A tyrosine on a beta strand sits at the heart of this site on TtcA, a tRNA 2-thiocytidine biosynthesis protein from a Clostridiaceae bacterium. An acidic loop leads into the strand, and a helix lies alongside. The binder is a 123-residue nanobody, with CDR3 running along the strand and CDR2 facing the helix.

Target sequence: MISHGDRIAVGVSGGKDSQLLLMALSELRKFLPVKFELIGITVALGFESFDVNKLLKFYNNLDEDYHIEDTQISRVVFEVRKEKNPCSLCANMKRGAFYQAAKSLGCNKAAFAHHMDDVIETLIMSLLYEGRIHTFSPVTYLDRRDITLIRPMIYTEEKMVSACVKALGLEAIKSGCPVDGNTKRQNVKELLALLMKENKHLKANLFGAVQRSDIKGWKMKNQGEPL

Starting nanobody: QVQLVESGGGLVQAGGSLRLSCAASGATFSTMNMTWFRQAPGKEREFVAAVFAIGGGTTYLPSVKGRFTISRDNAKNTVYLQMSSLKPEDTAVYYCGGRANPFSFSRRKPDYWGQGTQVTVSS

Modelled complex:
Amino acid sequence: MISHGDRIAVGVSGGKDSQLLLMALSELRKFLPVKFELIGITVALGFESFDVNKLLKFYNNLDEDYHIEDTQISRVVFEVRKEKNPCSLCANMKRGAFYQAAKSLGCNKAAFAHHMDDVIETLIMSLLYEGRIHTFSPVTYLDRRDITLIRPMIYTEEKMVSACVKALGLEAIKSGCPVDGNTKRQNVKELLALLMKENKHLKANLFGAVQRSDIKGWKMKNQGEPL
Amino acid sequence: QVQLVESGGGLVQAGGSLRLSCAASGATFSTMNMTWFRQAPGKEREFVAAVFAIGGGTTYLPSVKGRFTISRDNAKNTVYLQMSSLKPEDTAVYYCGGRANPFSFSRRKPDYWGQGTQVTVSS
């Protein structure tokens, strides 16, 4: 995922997972034989209640470069367009602003804090709500943006991520968004928890199915070798 | 227009001390993230220390941590670098850097550069 000379824009949304990702990559740089650069990028959506001072405290204590991109996305999504499905539009606009900032800062790679459970949950959401077989991949080249997207924690279980967050005392920085959480993702989490009671191997089977599938970026050989 | 002017450089024996100053004009100093860089002959310019506008936190190049102290005086629009236990490898031109946007920080490229002040540490 990471090569010598990479300049990696790390998506820091204020969530504990994204904070953990930047901290983990900062520490990993000390041990890897390759030299790479990091810059934390936060897209501020424009909500008045967004706690930028708490975000700055996180960044300033971490010894990494950072950039907070100020935007009007919240106004566009909620006040101008008044979208019925605002989280989807908001996410798309946020990603666009992120990639534009990353490219302007000279980054060749972008990193997001998706983990194993996000892969499984997104697969189930795509199947149940969109009727398609799709989920996050470990590495994706975005040819129109000329940036490679990586997900360094994609093989890590959510419980391990949560344990690290707790051990480090990380606190989420609230976005100020009036739409709190993704109800479809939460429904899928609850469904998976119920099914796990009857099959303890469920998540391993689902993730293994993704790895053995023809889903773009996951394709494995018949022997189950990783890409 | 923003101007940064360094002073306090000079010749000092190994183990000695120097205090560098950087006076800022033409901008609101209290909202600037301030940095020190240095460039030894034949080497690339490197980050030395920073002091943040919001929260007043500091960060240092590992090789100078414990020996150098960065501080700021917003009333005088001045950032300082107190250097102690100086070594010959600290010999360099020291540059003051500033970034007017307190929501952005870079160890490589501030918005504004000073002209530099020479520090020479003799063995």

Every structure and binding outcome here is a computer prediction rather than a measurement. Numbering is sequential along each chain, with no antibody scheme, which makes that target tyrosine Tyr66. Each mutant is built from and compared with the current lead, initially the starting nanobody.

## Leucine at 105

Would changing phenylalanine 105 to leucine in CDR3 disrupt binding?

Result: Yes, binding is predicted to weaken. The binder's Phe105 packs against target Tyr66, and their backbones share a hydrogen bond. Leucine is also hydrophobic but lacks the flat ring, which may matter here. The mutant has no reliable modelled pose, so its contacts are unknown.

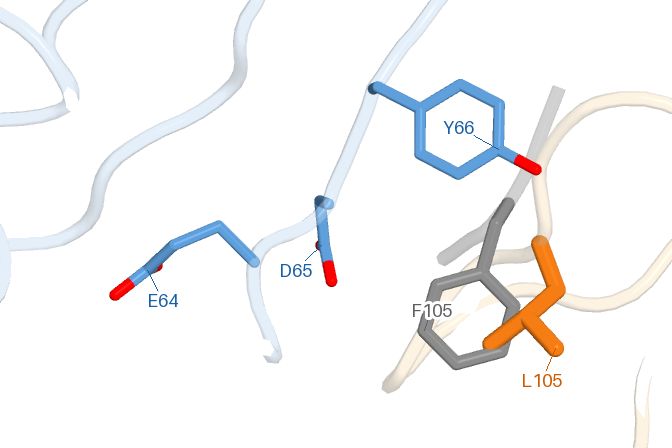
Phenylalanine 105 to leucine, overlaid on the lead's pose, with the old side chain gray, the new one orange, and target Glu64, Asp65 and Tyr66 blue. The close-ups each come from a single predicted structure, whose polar contacts are dashed; the text goes by what most predictions agree on, which may be fewer bonds.

## Lysine at 108

What is the expected effect of arginine 108 to lysine in CDR3?

Result: Binding is likely impaired. Arg108 rests against target Glu37 and forms a salt bridge with it, despite the nearby positive charge of target Arg7. Lysine keeps the charge, so arginine's reach and broad tip may be what count, though the mutant cannot be placed with confidence.

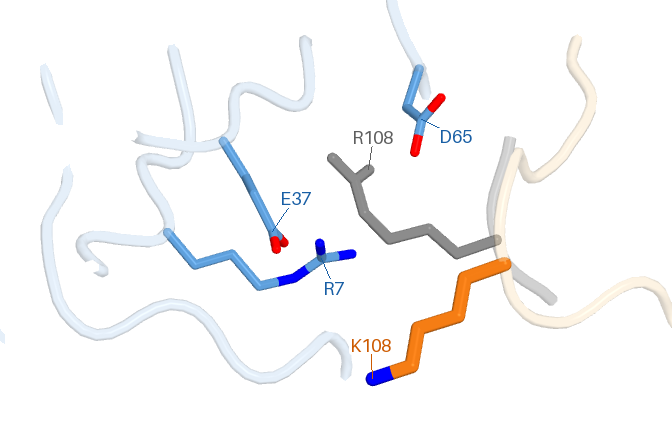
Arginine 108 to lysine, overlaid on the lead's pose beside target Arg7, Glu37 and Asp65.

## Arginine at 105

True or false: phenylalanine 105 to arginine would cost the nanobody some binding?

Result: True, predicted binding falls. A flexible, charged chain replaces the ring lying against target Tyr66, and no dependable pose emerges. The acidic loop is close, but adding positive charge here apparently does not make up for the ring.

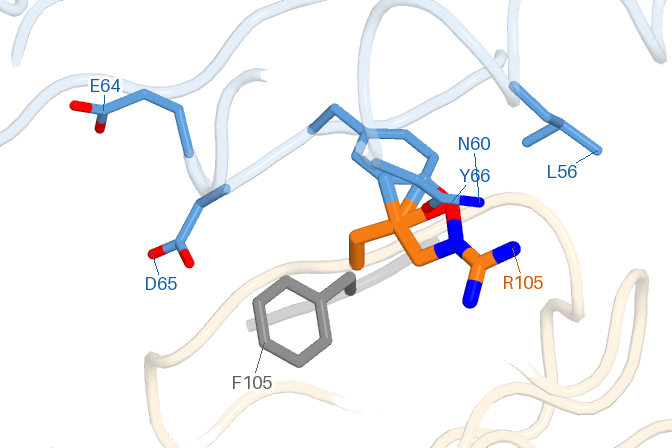
Phenylalanine 105 to arginine, with target Leu56, Asn60, Glu64, Asp65 and Tyr66.

## Tyrosine at 52

Would phenylalanine 52 to tyrosine in CDR2 disrupt binding?

Result: Yes, weaker binding is expected. Phe52 leans on Asn60 in the target helix. Tyrosine adds only a hydroxyl, which may lack room or a partner, but the mutant's placement is too uncertain to tell.

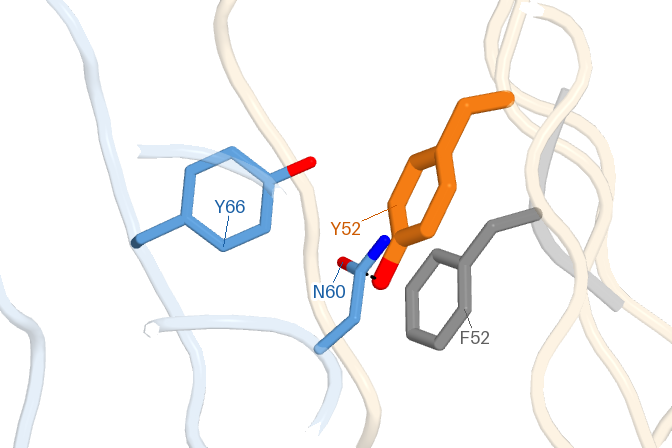
Phenylalanine 52 to tyrosine, with target Asn60 and Tyr66.

## Phenylalanine at 33

How is asparagine 33 to phenylalanine in CDR1 expected to compare with the current lead?

Result: Predicted binding is poorer. Asn33 only grazes target Tyr66. A large ring could in principle extend that contact, but the mutant finds no convincing pose, perhaps because the bulk crowds the neighbouring binder loops.

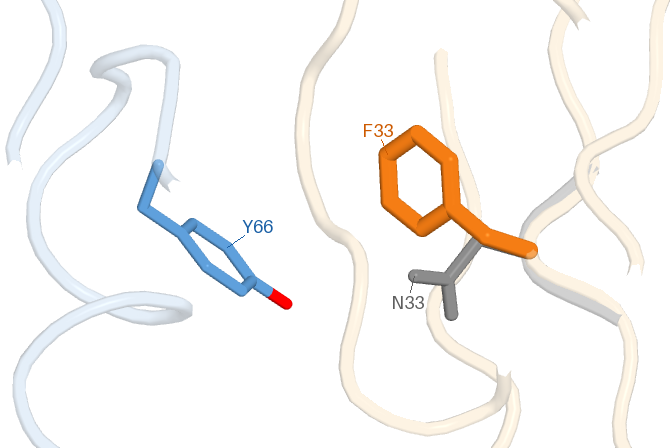
Asparagine 33 to phenylalanine, overlaid on the lead's pose beside target Tyr66.

## Tyrosine at 106

True or false: serine 106 to tyrosine in CDR3 would cost some binding?

Result: True, computed binding drops. The small hydroxyl of Ser106 hydrogen-bonds to target Asp65. Tyrosine holds its hydroxyl much farther out and probably cannot reproduce that bond, although there is no trustworthy pose to check.

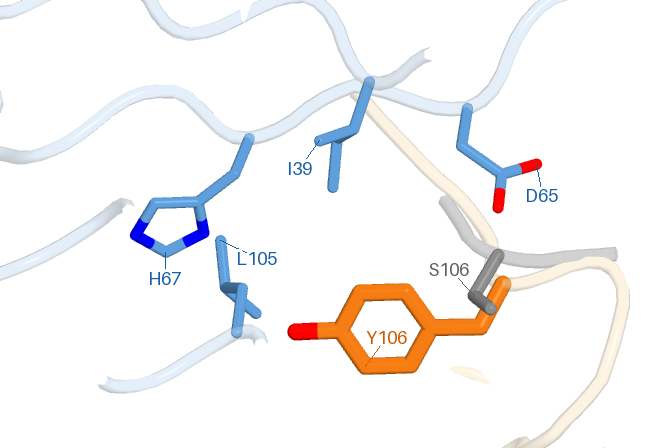
Serine 106 to tyrosine, overlaid on the lead's pose among target Ile39, Asp65, His67 and Leu105.

## Arginine at 103

Would phenylalanine 103 to arginine in CDR3 disrupt binding?

Result: No, it enhances predicted binding, and this mutant becomes the current lead. Phe103 touches target Val52, Leu56 and Ile68, with a backbone hydrogen bond to Ile68. Arginine gives up Leu56, keeps the rest, and reaches target Asp70 to form a salt bridge. Its hydrocarbon stem seems to stand in for the ring while its charged tip finds a new partner.

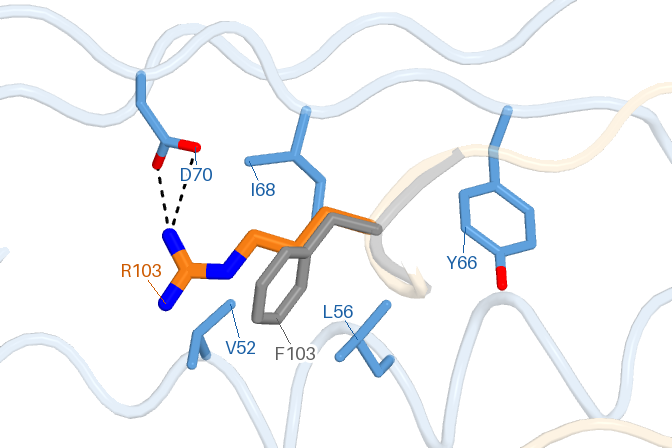
Phenylalanine 103 to arginine, with target Val52, Leu56, Tyr66, Ile68 and Asp70.

## Lysine at 52

What should we expect from phenylalanine 52 to lysine?

Result: Predicted binding improves, and the substitution is kept. In the lead it is built from, Phe52 contacts target Asn60 and Tyr66. Lysine still lies against Tyr66 and now hydrogen-bonds to Asn60, plausibly a better match for a polar amide. Elsewhere, binder Ser104 loses its bond to the Tyr66 backbone but settles against target His67, while binder Arg107 gains packing with target Asp65.

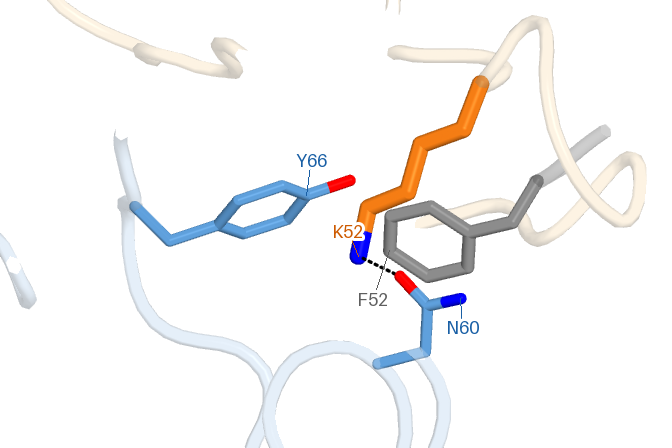
Phenylalanine 52 to lysine, with target Asn60 and Tyr66.

## Serine at 57

True or false: glycine 57 to serine in CDR2 would cost some binding?

Result: False; the nanobody is predicted to gain binding, and Ser57 joins the current lead. Glycine makes no lasting contact with the target, whereas serine rests against target Asn60. A small side chain appears to fill unused space beside the helix.

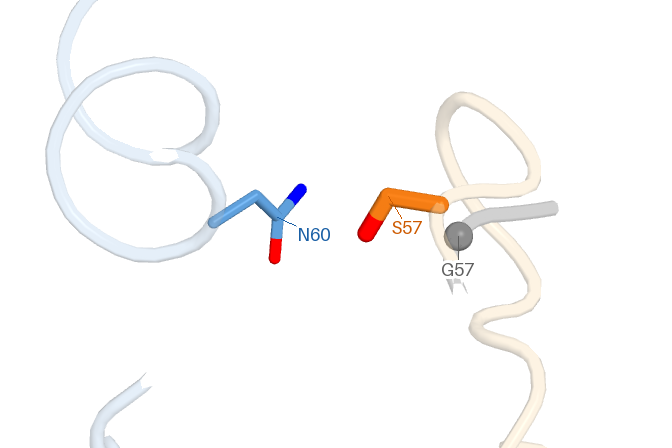
Glycine 57 to serine, with target Asn60.

## Leucine, proline and glycine in CDR3

Would arginine 99 to leucine, serine 104 to proline and phenylalanine 105 to glycine together disrupt binding?

Result: Yes, predicted binding falls sharply, and none is kept. In the current lead, Arg99 just brushes target Leu105, Ser104 packs and hydrogen-bonds with target His67, and Phe105 pairs with target Tyr66. The mutant has no reliable pose. Proline removes a hydroxyl and constrains the backbone, while glycine removes the ring and loosens it. Either could upset the strand pairing, but the blame cannot be assigned to one substitution.

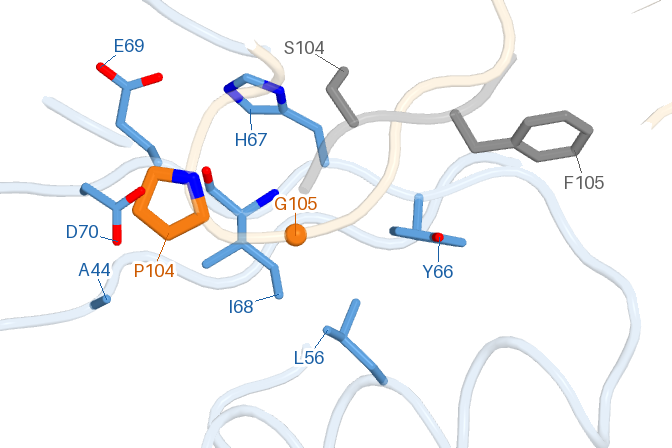
Serine 104 to proline and phenylalanine 105 to glycine, overlaid on the lead's pose near target Leu56 and Tyr66 through Asp70.

## Valine at 54

What is the expected outcome of isoleucine 54 to valine in CDR2?

Result: Binding is likely impaired, so isoleucine stays. Both side chains touch Leu56 on the target helix, and the contacts alone do not explain the loss. Valine, one carbon smaller, may cover the leucine less fully.

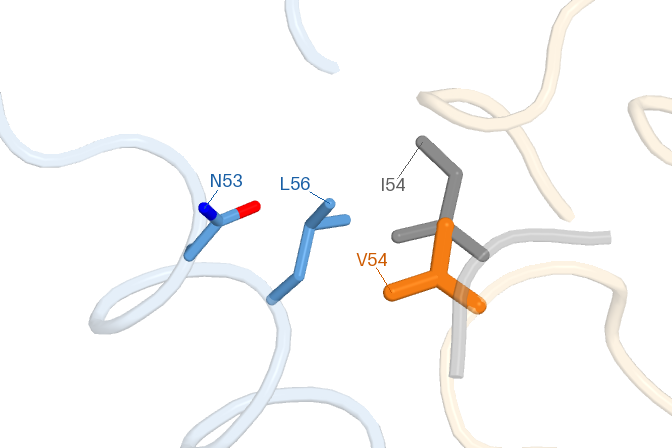
Isoleucine 54 to valine, with target Asn53 and Leu56.

## Asparagine at 109

True or false: lysine 109 to asparagine in CDR3 would cost some binding?

Result: False; predicted binding is about the same, and the current lead is unchanged. Lys109 has no consistent partner, while asparagine hydrogen-bonds to target Arg7. A bond at the rim of an interface may add little because water can satisfy the same groups.

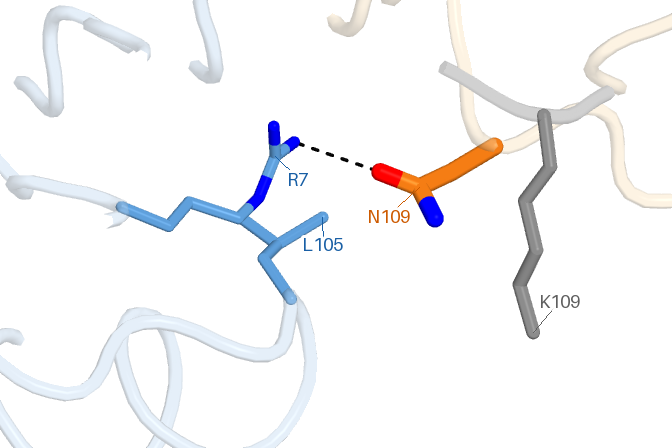
Lysine 109 to asparagine, with target Arg7 and Leu105.

## Tyrosine at 105

Would phenylalanine 105 to tyrosine disrupt binding?

Result: Yes, binding is predicted to be far weaker. Tyrosine preserves both the packing and the backbone hydrogen bond with target Tyr66, and binder Thr59 even gains packing against target Asp63. These contacts do not account for the drop. One possibility is that the added hydroxyl sheds its water without finding a partner.

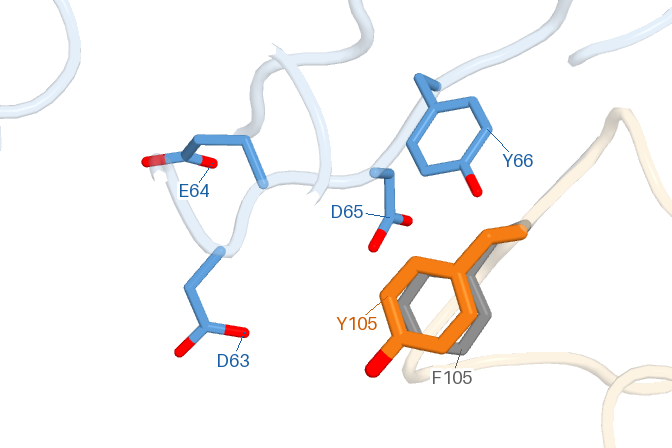
Phenylalanine 105 to tyrosine, with target Asp63, Glu64, Asp65 and Tyr66.

## Lysine at 106

How is serine 106 to lysine expected to fare?

Result: Modelled binding is severely impaired. The hydrogen bond to target Asp65 disappears, and lysine lies against the target's hydrophobic Ile39 and Leu105 instead of forming a salt bridge. Binder Ile54 gains a backbone bond to target Asn60, and binder Arg108 is no longer close to the like charge of target Arg7, but these changes do not compensate. Together with the tyrosine mutant, this suggests that position 106 needs a short side chain to meet Asp65.

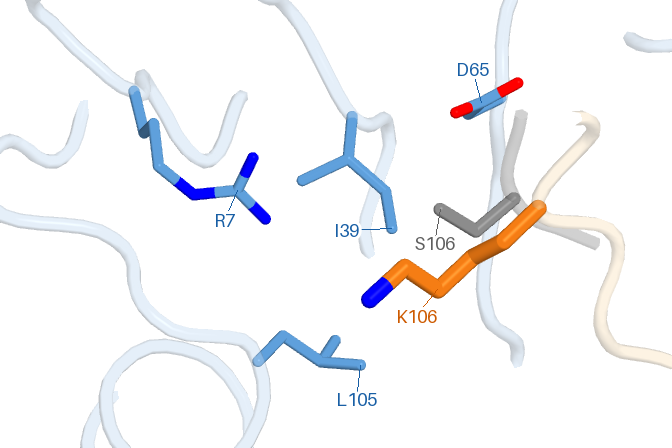
Serine 106 to lysine, with target Arg7, Ile39, Asp65 and Leu105.

## Lysine at 103

True or false: arginine 103 to lysine would cost some binding?

Result: False; binding is predicted to hold about level, and the current lead keeps arginine. Lysine reproduces the packing with target Val52 and Ile68, the backbone bond to Ile68 and the salt bridge to Asp70. Either long, positive side chain seems to serve here, in contrast to position 108.

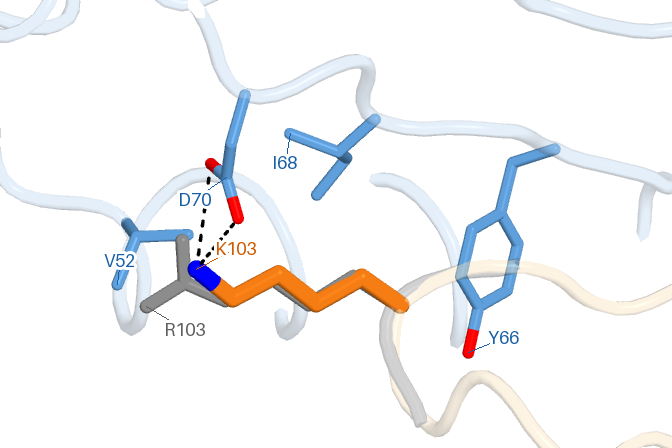
Arginine 103 to lysine, with target Val52, Tyr66, Ile68 and Asp70.

## Phenylalanine at 52

Would lysine 52 to phenylalanine, restoring the starting residue, disrupt binding?

Result: Yes, computed binding drops steeply, so lysine stays. The ring contacts target Asn60 and Tyr66, but lysine's hydrogen bond to Asn60 is gone, and binder Ser57 loses touch with that residue too. New backbone bonds from binder Ile54 to Asn60 and binder Pro102 to Tyr66 do not offset the change. This supports the idea that Asn60 suits a flexible hydrogen-bond donor better than a ring.

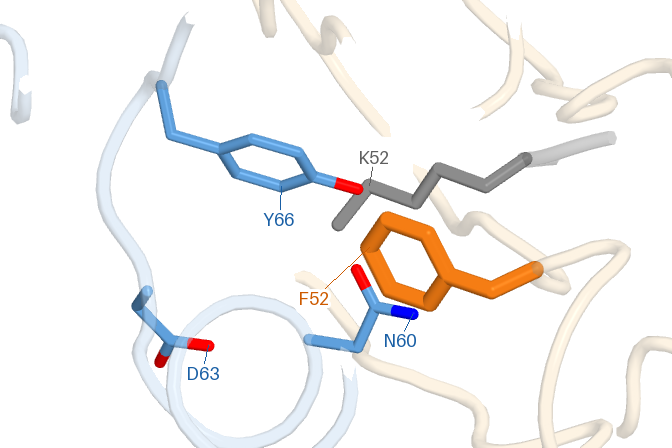
Lysine 52 to phenylalanine, with target Asn60, Asp63 and Tyr66.

## Leucine, histidine and asparagine in CDR3

What is the expected effect of combining arginine 99 to leucine, serine 104 to histidine and lysine 109 to asparagine?

Result: Predicted binding improves, and all three are kept. His104 packs and hydrogen-bonds with target His67, as serine does. Leu99 lacks arginine's faint contact with target Leu105, and Asn109, like the lysine it replaces, has no stable partner here. The contacts leave the gain unexplained. Histidine may offer His67 a broader surface, and Asn109 alone makes little difference, but no single substitution can be credited.

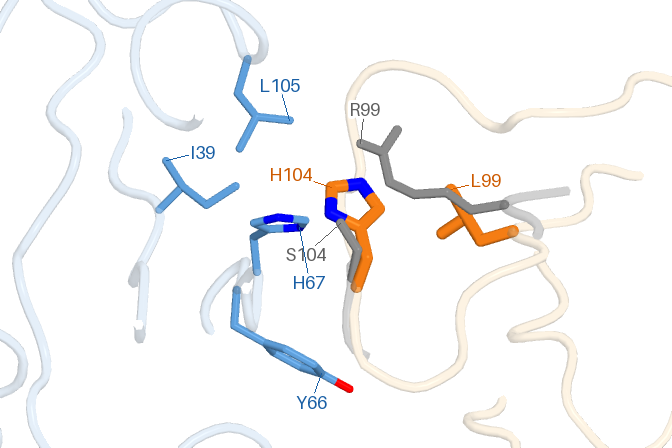
Serine 104 to histidine and arginine 99 to leucine, with target Ile39, Tyr66, His67 and Leu105.

## What this target favors

That mutant is the best design overall, with a confidently modelled interface and far better predicted binding than the start. It carries Lys52, Ser57, Leu99, Arg103, His104 and Asn109.

Final nanobody: QVQLVESGGGLVQAGGSLRLSCAASGATFSTMNMTWFRQAPGKEREFVAAVKAIGGSTTYLPSVKGRFTISRDNAKNTVYLQMSSLKPEDTAVYYCGGLANPRHFSRRNPDYWGQGTQVTVSS

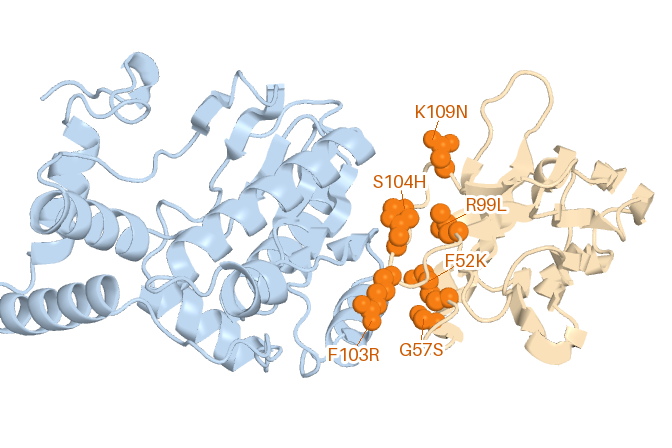
The final complex, with the target pale blue, the binder pale orange and the side chains that differ from the start as orange spheres.

The predictions favor a CDR3 that pairs backbone to backbone with the target strand, binder position 103 with Ile68 and 105 with Tyr66. Position 103 does best with arginine or lysine, long enough to cross a hydrophobic patch and reach target Asp70. At 105, phenylalanine beats leucine, arginine and even tyrosine. Between them, a polar residue at 104 engages target His67.

Further along, the predictions favor a small serine at 106 for target Asp65 and arginine at 108 for target Glu37. Binder Arg107 bridges target Asp63 and Asp65, and binder Thr59 bonds to Asp63, though neither is tested by substitution. Against the target helix, CDR2 does best with lysine at 52 and serine at 57 around Asn60, and isoleucine at 54 on Leu56.

The changes to avoid, by these predictions, are rings at 52, phenylalanine at 33, large side chains at 106, and proline with glycine in the strand-pairing segment. Conservative swaps need care too, since valine at 54, tyrosine at 105 and lysine at 108 all lower expected binding.